# Designing an antibody against a DUF5666 protein

The target is a DUF5666 domain-containing protein from Ectothiorhodospiraceae.

Target sequence: MRGTVTLFNSEDGVAAVETEHGEFTVLGIMDDDAVAVGDIITGDLESLDYQVMNNETRGVSLSVYVEDTELPLEEAEQKLQ

Starting antibody Fv, numbered sequentially along each chain: VH: QVQLQESGPGLVKPSETLSLTCTVSGFSIYFHDLHWVRQAPGKGLEWLGVIKRDGTTDYNTPFTSRLTISVDTSKNQFSLKLSSVTAADTAVYYCARELAMAFMHWGQGTLVTVSS VL: EIVLTQSPDFQSVTPKEKVTITCRASQSVEGDLHWYQQKPDQSPKLLIKHASYLASGIPSRFSGSGSGTDFTLTINSLEAEDAATYYCQQSYTLPYTFGQGTKLEIK

The predicted pose of the binder on its target:
């Protein structure tokens, strides 16, 4: 499954990824330097817990903790505050 | 800016109920797991419990009969009540926000002394 | 419940030296082990998340390693401002638990 990083709070190490379904996945990013807004992420964006995904934009693996899945935009925005 | 601030009486008599409030700004408590941690003077950190974003709570085993954690989303506050206190409950009490399983944000802490 | 045992309890250290603090869990916590720094009269501050990842704004002289039951916090080239008490904490299972703490003092 493919998604686009739409929000990134680098101080807290948390990102929101908009999926192909138009919903949002909230990720804890293990290495903050491995992500930026606009990056394309592939992986299981609809399953919780630890995963290794791919940052296709940067050509690197991305170690994440999936905290929430299938959120509406407004909820994802509040979560990333 | 994210801020958490503990407030409540600094002195509580033995056998009474300790009551604290954590007032939060910079994020909505509705979307987060929120914790209480305490530290007796000169001692280590002790996890007390959590109120999760789904409204459920979990308490550390020694406190299951005495501890209540609750939320008031309209005030962006969550609270701790600890009943039947003794001198062993004298501590600095912290509220904390969990992000991706770690305690990212902490309050300043408030000392509560249990004394007659 | 999972007991975390830190070593040493206390260490007096000269600036610029390397410091190693260990945390051992009574059963596996996988990678769900975090490190906090607490200076006198201050709240704890997250240093290392998920065993090995620096929290935002933490100097690179701090590093963490380990998984399962054995974890290490390392301070390369200790600075005077690093005098504090250090705690490990597991979030693998409830109740969450902390190590007993390691106090570092400057000689």
């Amino acid at each position: 499954m493919r998604g686009t990083v739409t929000l990134f709070n680098s101080e807290d190490g948390v990102a929101a990824v908009e999926t192909e379904h138009g919903e949002f996945t909230v990720l804890g990013i293990m290495d903050d330097d491995a992500v930026a807004v606009g990056d394309i992420i592939t992986g299981d964006l609809e399953s919780l817990d630890y995963q290794v995904m791919n940052n296709e934009t940067r050509g690197v693996s991305l170690s994440v903790y999936v905290e929430d899945t299938e959120l509406p935009l407004e909820e994802a925005e509040q979560k990333l505050q | 800016q994210v801020q958490l601030q503990e407030s409540g009486p600094g002195l509580v008599k033995p056998s009474e109920t300790l009551s604290l409030t954590c007032t939060v700004s910079g994020f909505s408590i509705y979307f987060h797991d929120l914790h209480w941690v305490r530290q007796a003077p000169g001692k280590g950190l002790e996890w007390l419990g959590v109120i999760k974003r789904d409204g459920t709570t979990d308490y550390n085993t020694p406190f299951t009969s005495r501890l209540t954690i609750s939320v008031d989303t309209s005030k962006n506050q969550f609270s701790l009540k600890l009943s039947s206190v003794t001198a062993a409950d004298t501590a600095v009490y912290y509220c904390a926000r969990e992000l991706a399983m770690a305690f990212m944000h902490w309050g300043q802490g408030t000392l509560v002394t249990v004394s007659s | 419940e999972i007991v975390l045992t830190q070593s040493p309890d206390f260490q007096s250290v000269t600036p610029k030296e390397k410091v190693t603090i260990t945390c051992r869990a009574s059963q596996s916590v996988e990678g769900d082990l975090h490190w906090y720094q607490q200076k006198p009269d201050q709240s704890p501050k997250l240093l290392i998340k998920h065993a090995s990842y620096l929290a935002s704004g933490i100097p690179s002289r701090f590093s963490g390693s380990g998984s399962g039951t054995d974890f290490t916090l390392t301070i390369n080239s200790l600075e005077a401002e690093d005098a504090a008490t250090y705690y490990c904490q597991q979030s693998y299972t409830l109740p969450y638990t902390f190590g007993q703490g390691t106090k570092l003092e400057i000689k």

The structures and binding effects described here may be plausible, but all are computed predictions, not measurements.

## The target's helix and tyrosine patch

Round 1 makes the change heavy-chain Phe31→Tyr, which scores above the starting design. In CDR-H1, the phenylalanine lies against Glu75 and Gln78 of a target helix and forms a backbone hydrogen bond to the target's Lys79. Tyrosine keeps all of this and also leans on Lys79, although heavy-chain Met101 loses contact with target Tyr50. A ring with a polar tip plausibly suits this charged surface. Tyr31 is carried forward.

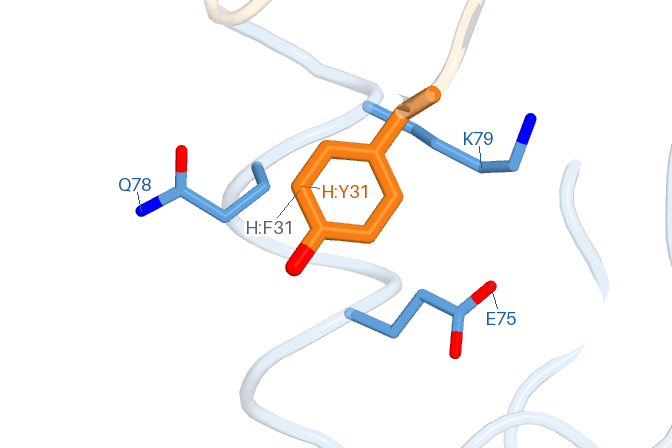
Heavy-chain Phe31→Tyr beside target Glu75, Gln78 and Lys79, with the old side chain in gray, the new one in orange and target residues in blue. Throughout, dashed lines are the polar contacts of just the one model drawn; the text counts only contacts that most of the models share.

Round 2 tries light-chain Asp32→Leu, and it ranks lower than the best design so far. This CDR-L1 aspartate both touches and hydrogen bonds to the target's Tyr50. Leucine reaches target Tyr50 and Tyr65, and light-chain His50 also picks up Tyr65, but a hydrocarbon side chain cannot make the hydrogen bond. The added nonpolar contact apparently fails to repay that loss, so Asp32 stays.

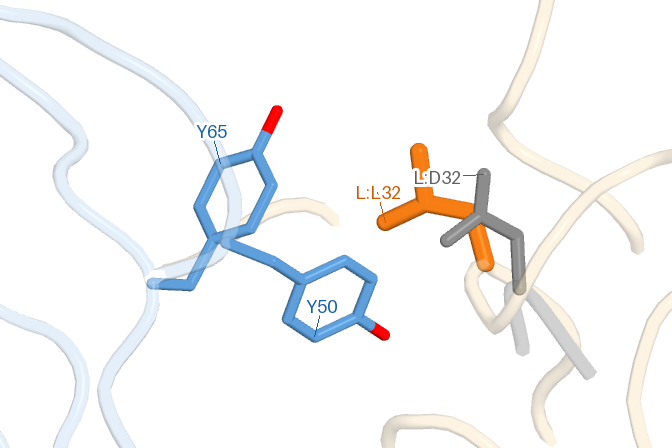
Light-chain Asp32→Leu with the target's Tyr50 and Tyr65.

## Facing the target's Asp12 and Asp68

In round 3, heavy-chain Leu99→Thr is favored by the calculation. Leucine, in CDR-H3, presses on the target's Asp12, whereas threonine only grazes target Asp12, Val14 and Glu67. Heavy-chain His105 now settles against Asp12, while heavy-chain Tyr31 gives up its packing against target Lys79. A smaller, polar residue may be an easier neighbor for the aspartate and leave room for the histidine. Thr99 joins the best design so far.

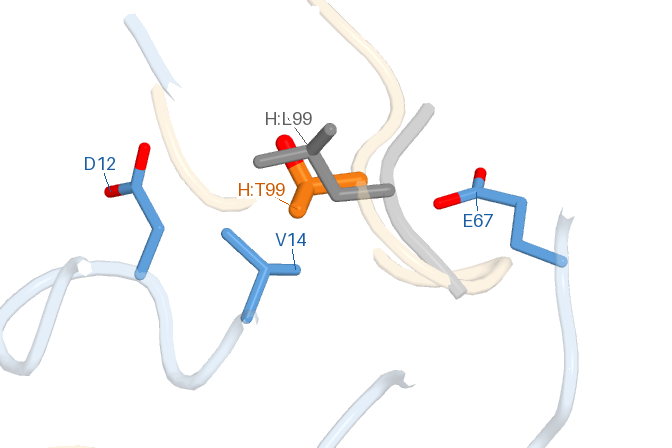
Heavy-chain Leu99→Thr near target Asp12, Val14 and Glu67.

Heavy-chain Arg53→Lys, in round 4, is predicted to be neutral. At this CDR-H2 position, either residue forms a salt bridge with the target's Asp68 and sits near the like charge of its Lys79. Heavy-chain Met104 gains a contact with target Glu11, but the charge pattern is unaltered, which fits the even result. Arg53 is retained.

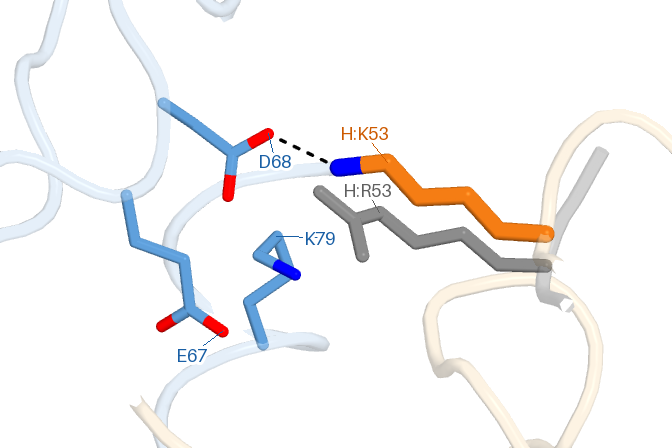
Heavy-chain Arg53→Lys alongside the target's Glu67, Asp68 and Lys79.

Round 5 brings heavy-chain His105→Gly, which underperforms in silico. The CDR-H3 histidine rests against target Asp12 and hydrogen bonds to it; glycine has no lasting contact with the target. Heavy-chain Arg97 also loses its hydrogen bond to the backbone of target Gln81. Removing the side chain takes a partner from Asp12 and may loosen the loop as well. The change is dropped.

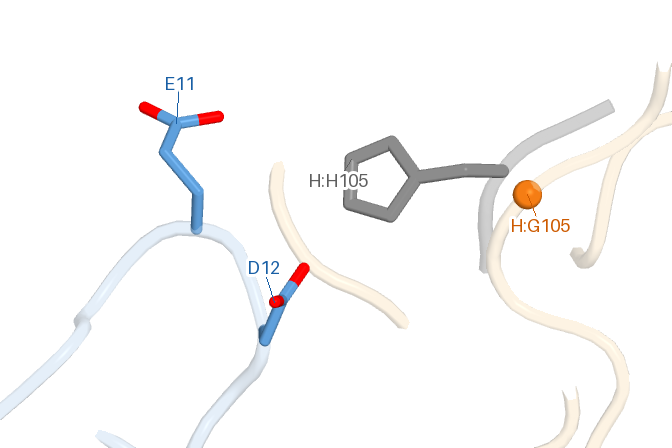
Heavy-chain His105→Gly next to target Glu11 and Asp12.

## Around the target's C-terminal end

Round 6 combines heavy-chain Gly26→Asn + light-chain Tyr53→Phe, and the pair ranks about level with the best design so far. Heavy-chain position 26 merely brushes the target's Gln81 with either residue. In CDR-L2, phenylalanine covers target Met30 just as tyrosine does, suggesting that the hydroxyl adds little there. Neither change is kept.

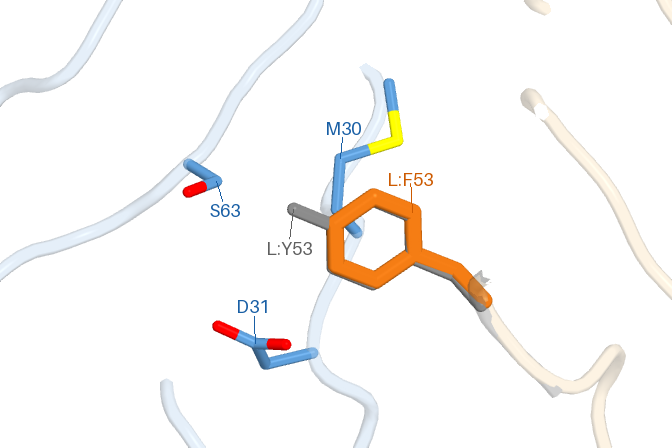
Light-chain Tyr53→Phe with target Met30, Asp31 and Ser63.

In round 7, heavy-chain Tyr31→Glu + heavy-chain Arg53→His is disfavored by the calculation. Glutamate still lies against target Glu75 and Gln78, and it trades the backbone hydrogen bond to target Lys79 for a salt bridge, but it puts a negative charge close to Glu75. Histidine loses the salt bridge to target Asp68 and hardly reaches Lys79. New hydrogen bonds from heavy-chain Ser28 and His32 do not rescue the pair. Charge repulsion is a possible cause, though the two changes cannot be separated here, and both are discarded.

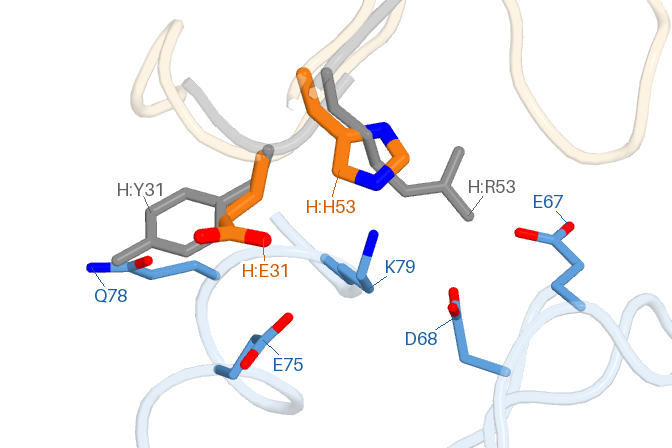
Heavy-chain Tyr31→Glu + heavy-chain Arg53→His among target Glu67, Asp68, Glu75, Gln78 and Lys79.

Round 8 pairs heavy-chain Phe27→Ile + heavy-chain Arg97→Trp and scores far below the best design so far. Isoleucine keeps the CDR-H1 contact with target Gln81 and adds target Leu80. In CDR-H3, Arg97 links two parts of the target, through a salt bridge to Asp12 and a hydrogen bond to the Gln81 backbone. Bulky, uncharged tryptophan holds on to neither. That loss seems the likelier cause, despite new contacts from heavy-chain Tyr30, His32 and Ala100, but this round does not isolate it. Both changes are set aside.

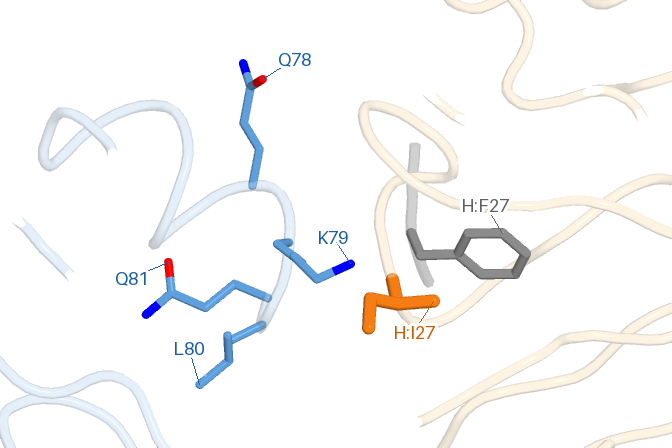
Heavy-chain Phe27→Ile by the target's Gln78, Lys79, Leu80 and Gln81.

Heavy-chain Tyr31→Asp, in round 9, is predicted to be strongly deleterious. Of the tyrosine's contacts on the target helix, aspartate retains only Gln78, losing Glu75 and the backbone hydrogen bond to Lys79. Neighboring heavy-chain His32 also comes away from Lys79. A short acid probably cannot cover the helix as a ring does, and together with round 7 this argues against negative charge here. Tyr31 remains.

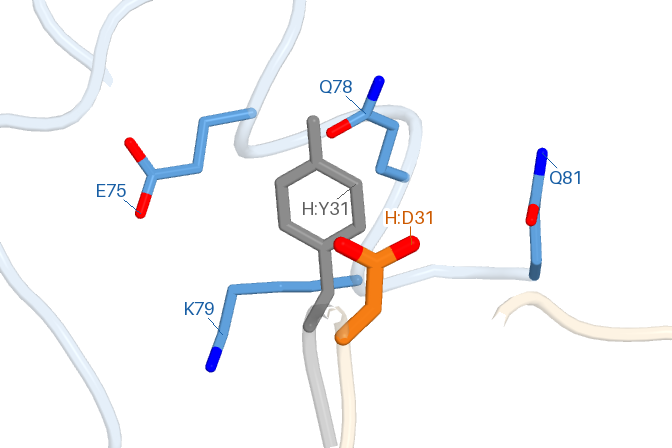
Heavy-chain Tyr31→Asp facing target Glu75, Gln78, Lys79 and Gln81.

Round 10 tests heavy-chain Arg97→His, which ranks far lower than the best design so far. The calculation cannot place this variant reliably on the target, so there are no new contacts to interpret. Histidine is shorter than arginine and mostly uncharged, and would be unlikely to span target Asp12 and Gln81. Read with round 8, the result suggests that this position needs both reach and positive charge. Arg97 is kept.

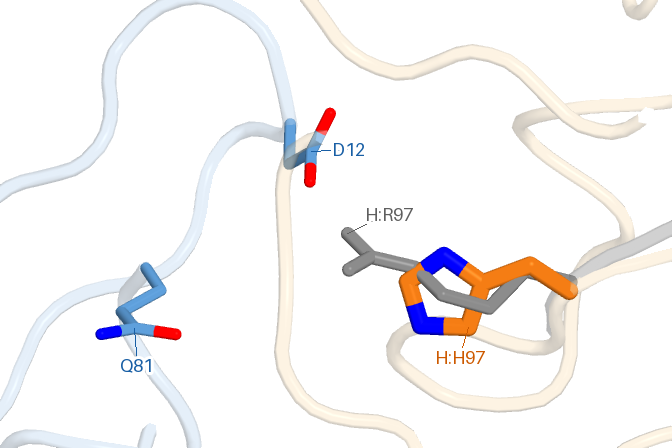
Heavy-chain Arg97→His with the target's Asp12 and Gln81.

## The middle of CDR-H3

In round 11, heavy-chain Met101→Phe underperforms in silico by a wide margin. Both side chains lie against the target's Tyr65, so the contacts do not explain the drop. One possibility is that flexible methionine fits a space that a rigid ring cannot. The design keeps Met101.

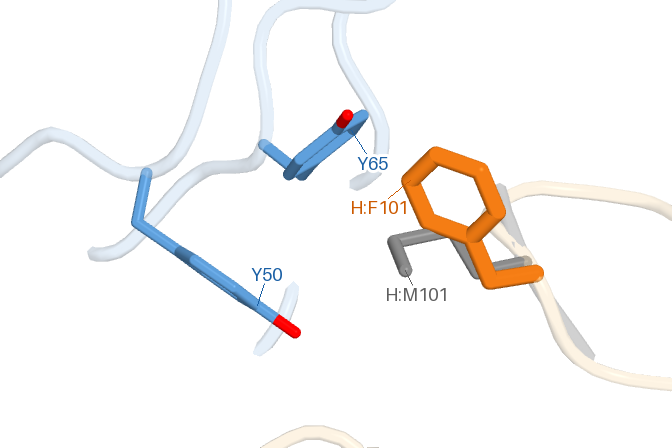
Heavy-chain Met101→Phe beside target Tyr50 and Tyr65.

Round 12 introduces heavy-chain Ala100→Asp, and the calculation strongly disfavors it. Alanine makes a backbone hydrogen bond to the target's Glu67. With aspartate, no trustworthy arrangement of the complex emerges, so any explanation is tentative. In the earlier geometry, its carboxylate would sit near that of Glu67, where repulsion is likely. The change is rejected.

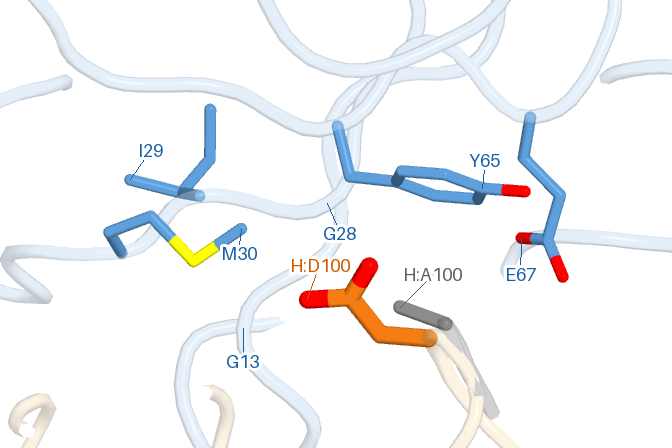
Heavy-chain Ala100→Asp, laid onto the earlier design's pose, near target Gly28, Tyr65 and Glu67.

Round 13 makes heavy-chain Ala100→Val + light-chain Gly31→Leu, which outperforms the best design so far in silico. Valine preserves the backbone hydrogen bond to target Glu67 and now nestles against the target's Gly28, Tyr65 and Glu67. In CDR-L1, where glycine only skims target Tyr50, leucine rests on it and gains a backbone hydrogen bond to it. Heavy-chain Arg53 also comes into contact with target Lys79. Both changes appear to fill unused space with nonpolar side chains, and neither can be credited alone. Both are carried forward.

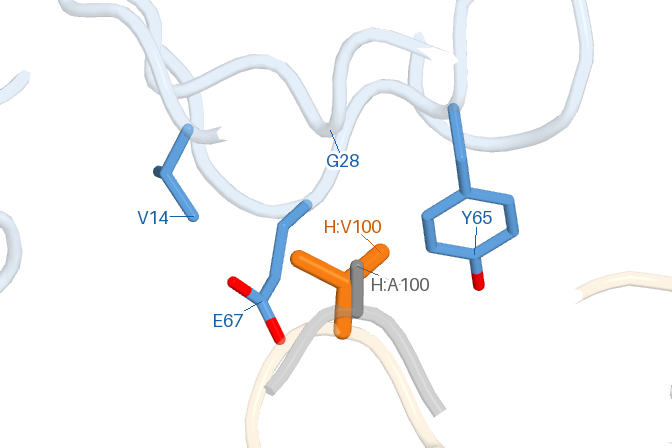
Heavy-chain Ala100→Val amid target Val14, Gly28, Tyr65 and Glu67.

Round 14 applies heavy-chain Thr99→Leu, restoring the starting residue, and it ranks lower. Leucine again presses on target Asp12, which threonine only brushes. Heavy-chain Met104 also moves against Asp12, while heavy-chain Arg97 loses its salt bridge to that residue and heavy-chain His105 no longer rests on it. As in round 3, the larger side chain seems to crowd the aspartate's polar partners. Thr99 stays.

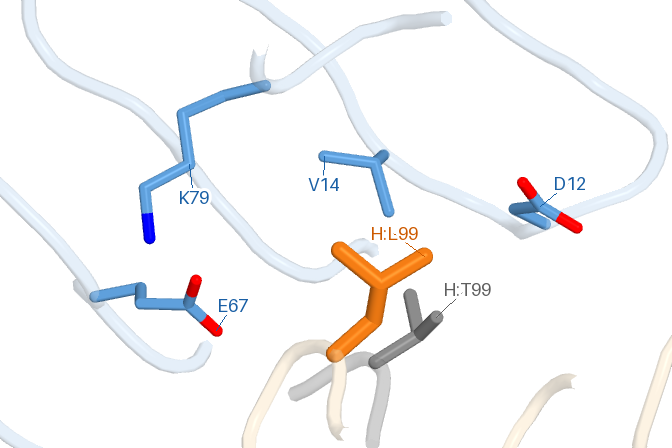
Heavy-chain Thr99→Leu with target Asp12, Val14, Glu67 and Lys79.

In round 15, heavy-chain Thr99→Leu + heavy-chain Met104→Asn scores below the best design so far. Leucine contacts target Asp12 and Val14, and asparagine exchanges methionine's contact with target Glu11 for a hydrogen bond to Asp12. The heavy-chain Arg97 salt bridge survives this time, but heavy-chain His105 again loses its packing against Asp12. That packing is missing with leucine in each comparison at position 99, making it the more consistent explanation. Neither change is adopted.

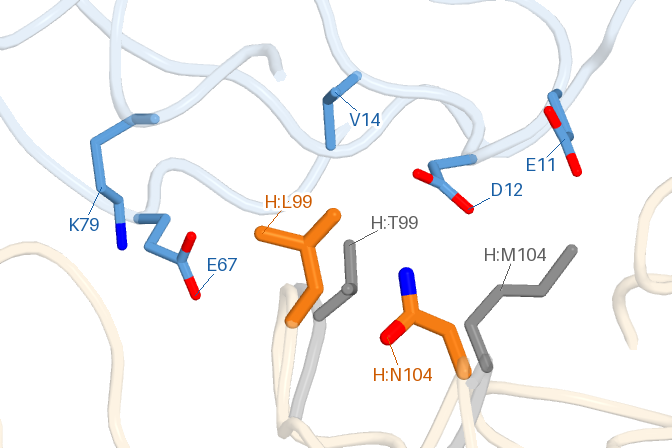
Heavy-chain Thr99→Leu + heavy-chain Met104→Asn near the target's Glu11, Asp12 and Val14.

## The light chain and CDR-H2

Light-chain Asp32→Tyr, in round 16, is predicted to be neutral. Tyrosine gives up the hydrogen bond to target Tyr50, forms one to target Asp49, and lies against the target's Tyr50 and Tyr65. Leucine reaches the same rings in round 2 without any hydrogen bond and ranks lower, so this position may need a polar group more than a negative charge. Asp32 stays in place.

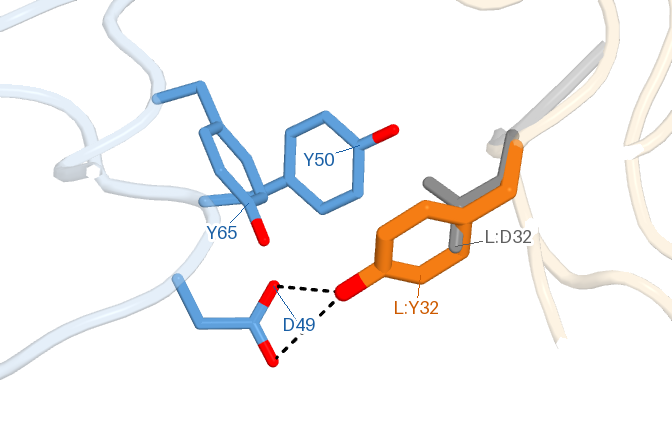
Light-chain Asp32→Tyr beside target Asp49, Tyr50 and Tyr65.

Round 17 tries light-chain Lys49→Tyr, which is predicted to be deleterious. This framework lysine donates a hydrogen bond to the backbone of target Ile29. Tyrosine makes only glancing contact with target Asp12, Gly13 and Ile29, and heavy-chain Val100 slips off target Gly28. The slender lysine presumably reaches a backbone carbonyl that the stiff ring cannot. Lys49 is retained.

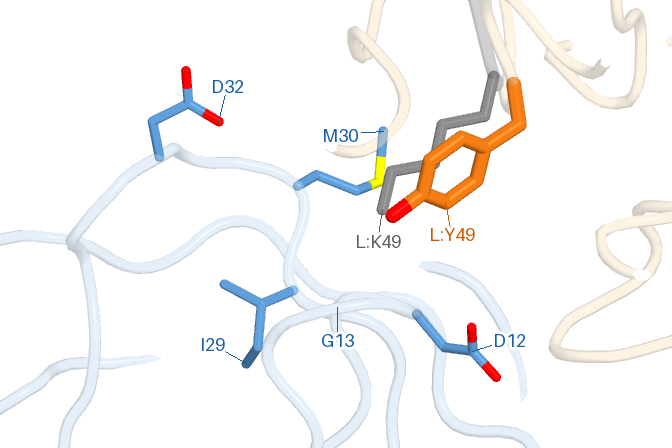
Light-chain Lys49→Tyr among target Asp12, Gly13, Ile29, Met30 and Asp32.

Round 18 revisits heavy-chain Arg53→Lys, and it scores about the same as the best design so far. Here lysine loses both the salt bridge to target Asp68 and the packing against target Lys79, while remaining near the latter's positive charge. The lack of a clear penalty suggests that this salt bridge contributes little overall. Arg53 stays.

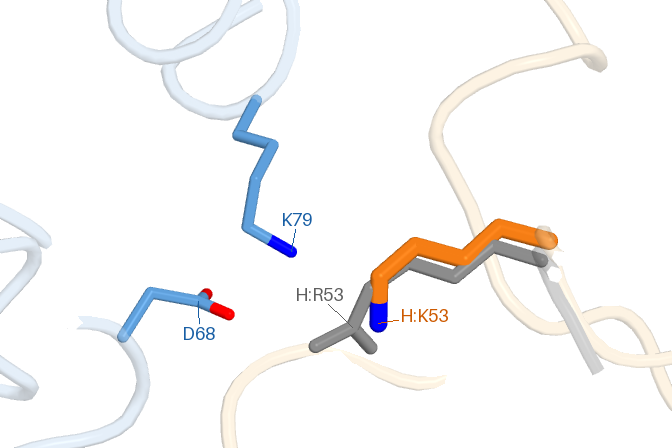
Heavy-chain Arg53→Lys with the target's Asp68 and Lys79.

## The whole interface

The best design overall comes from round 13 and carries heavy-chain Phe31→Tyr + heavy-chain Leu99→Thr + heavy-chain Ala100→Val + light-chain Gly31→Leu. It ranks far higher than the starting design, and its interface is predicted with confidence.

Final sequence: VH: QVQLQESGPGLVKPSETLSLTCTVSGFSIYYHDLHWVRQAPGKGLEWLGVIKRDGTTDYNTPFTSRLTISVDTSKNQFSLKLSSVTAADTAVYYCARETVMAFMHWGQGTLVTVSS VL: EIVLTQSPDFQSVTPKEKVTITCRASQSVELDLHWYQQKPDQSPKLLIKHASYLASGIPSRFSGSGSGTDFTLTINSLEAEDAATYYCQQSYTLPYTFGQGTKLEIK

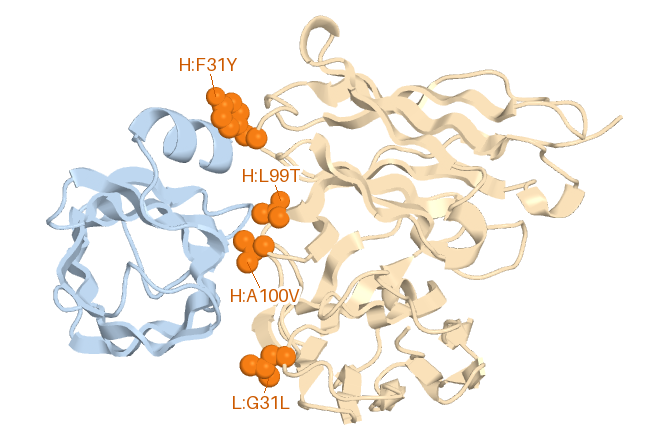
The final complex, with the target in pale blue, the binder in pale orange and the side chains that differ from the start as orange spheres.

The predictions favor a binder that meets the target's Asp12 with polar partners. That means a long, positive arginine at heavy-chain 97, a hydrogen-bonding histidine at heavy-chain 105, and a small threonine at heavy-chain 99, where leucine seems to get in the way. Against the target's helix they favor an aromatic residue at heavy-chain 31, with tyrosine ahead of phenylalanine.

Around the target's Tyr50 and Tyr65, the preference is for nonpolar side chains of suitable shape: methionine at heavy-chain 101, and valine at heavy-chain 100 with leucine at light-chain 31, a pair tested only together. Hydrogen bonds appear to matter alongside them, from aspartate or tyrosine at light-chain 32 and from the framework lysine at light-chain 49. There is more freedom at heavy-chain 53, which accepts arginine or lysine, and heavy-chain Asn26 with light-chain Phe53 is also tolerated.

The calculations argue most strongly against replacing heavy-chain Arg97, placing aspartate at heavy-chain 31 or 100 near the target's glutamates, and putting phenylalanine at heavy-chain 101. They also disfavor giving up the hydrogen bonds at heavy-chain 105 and light-chain 32 and 49.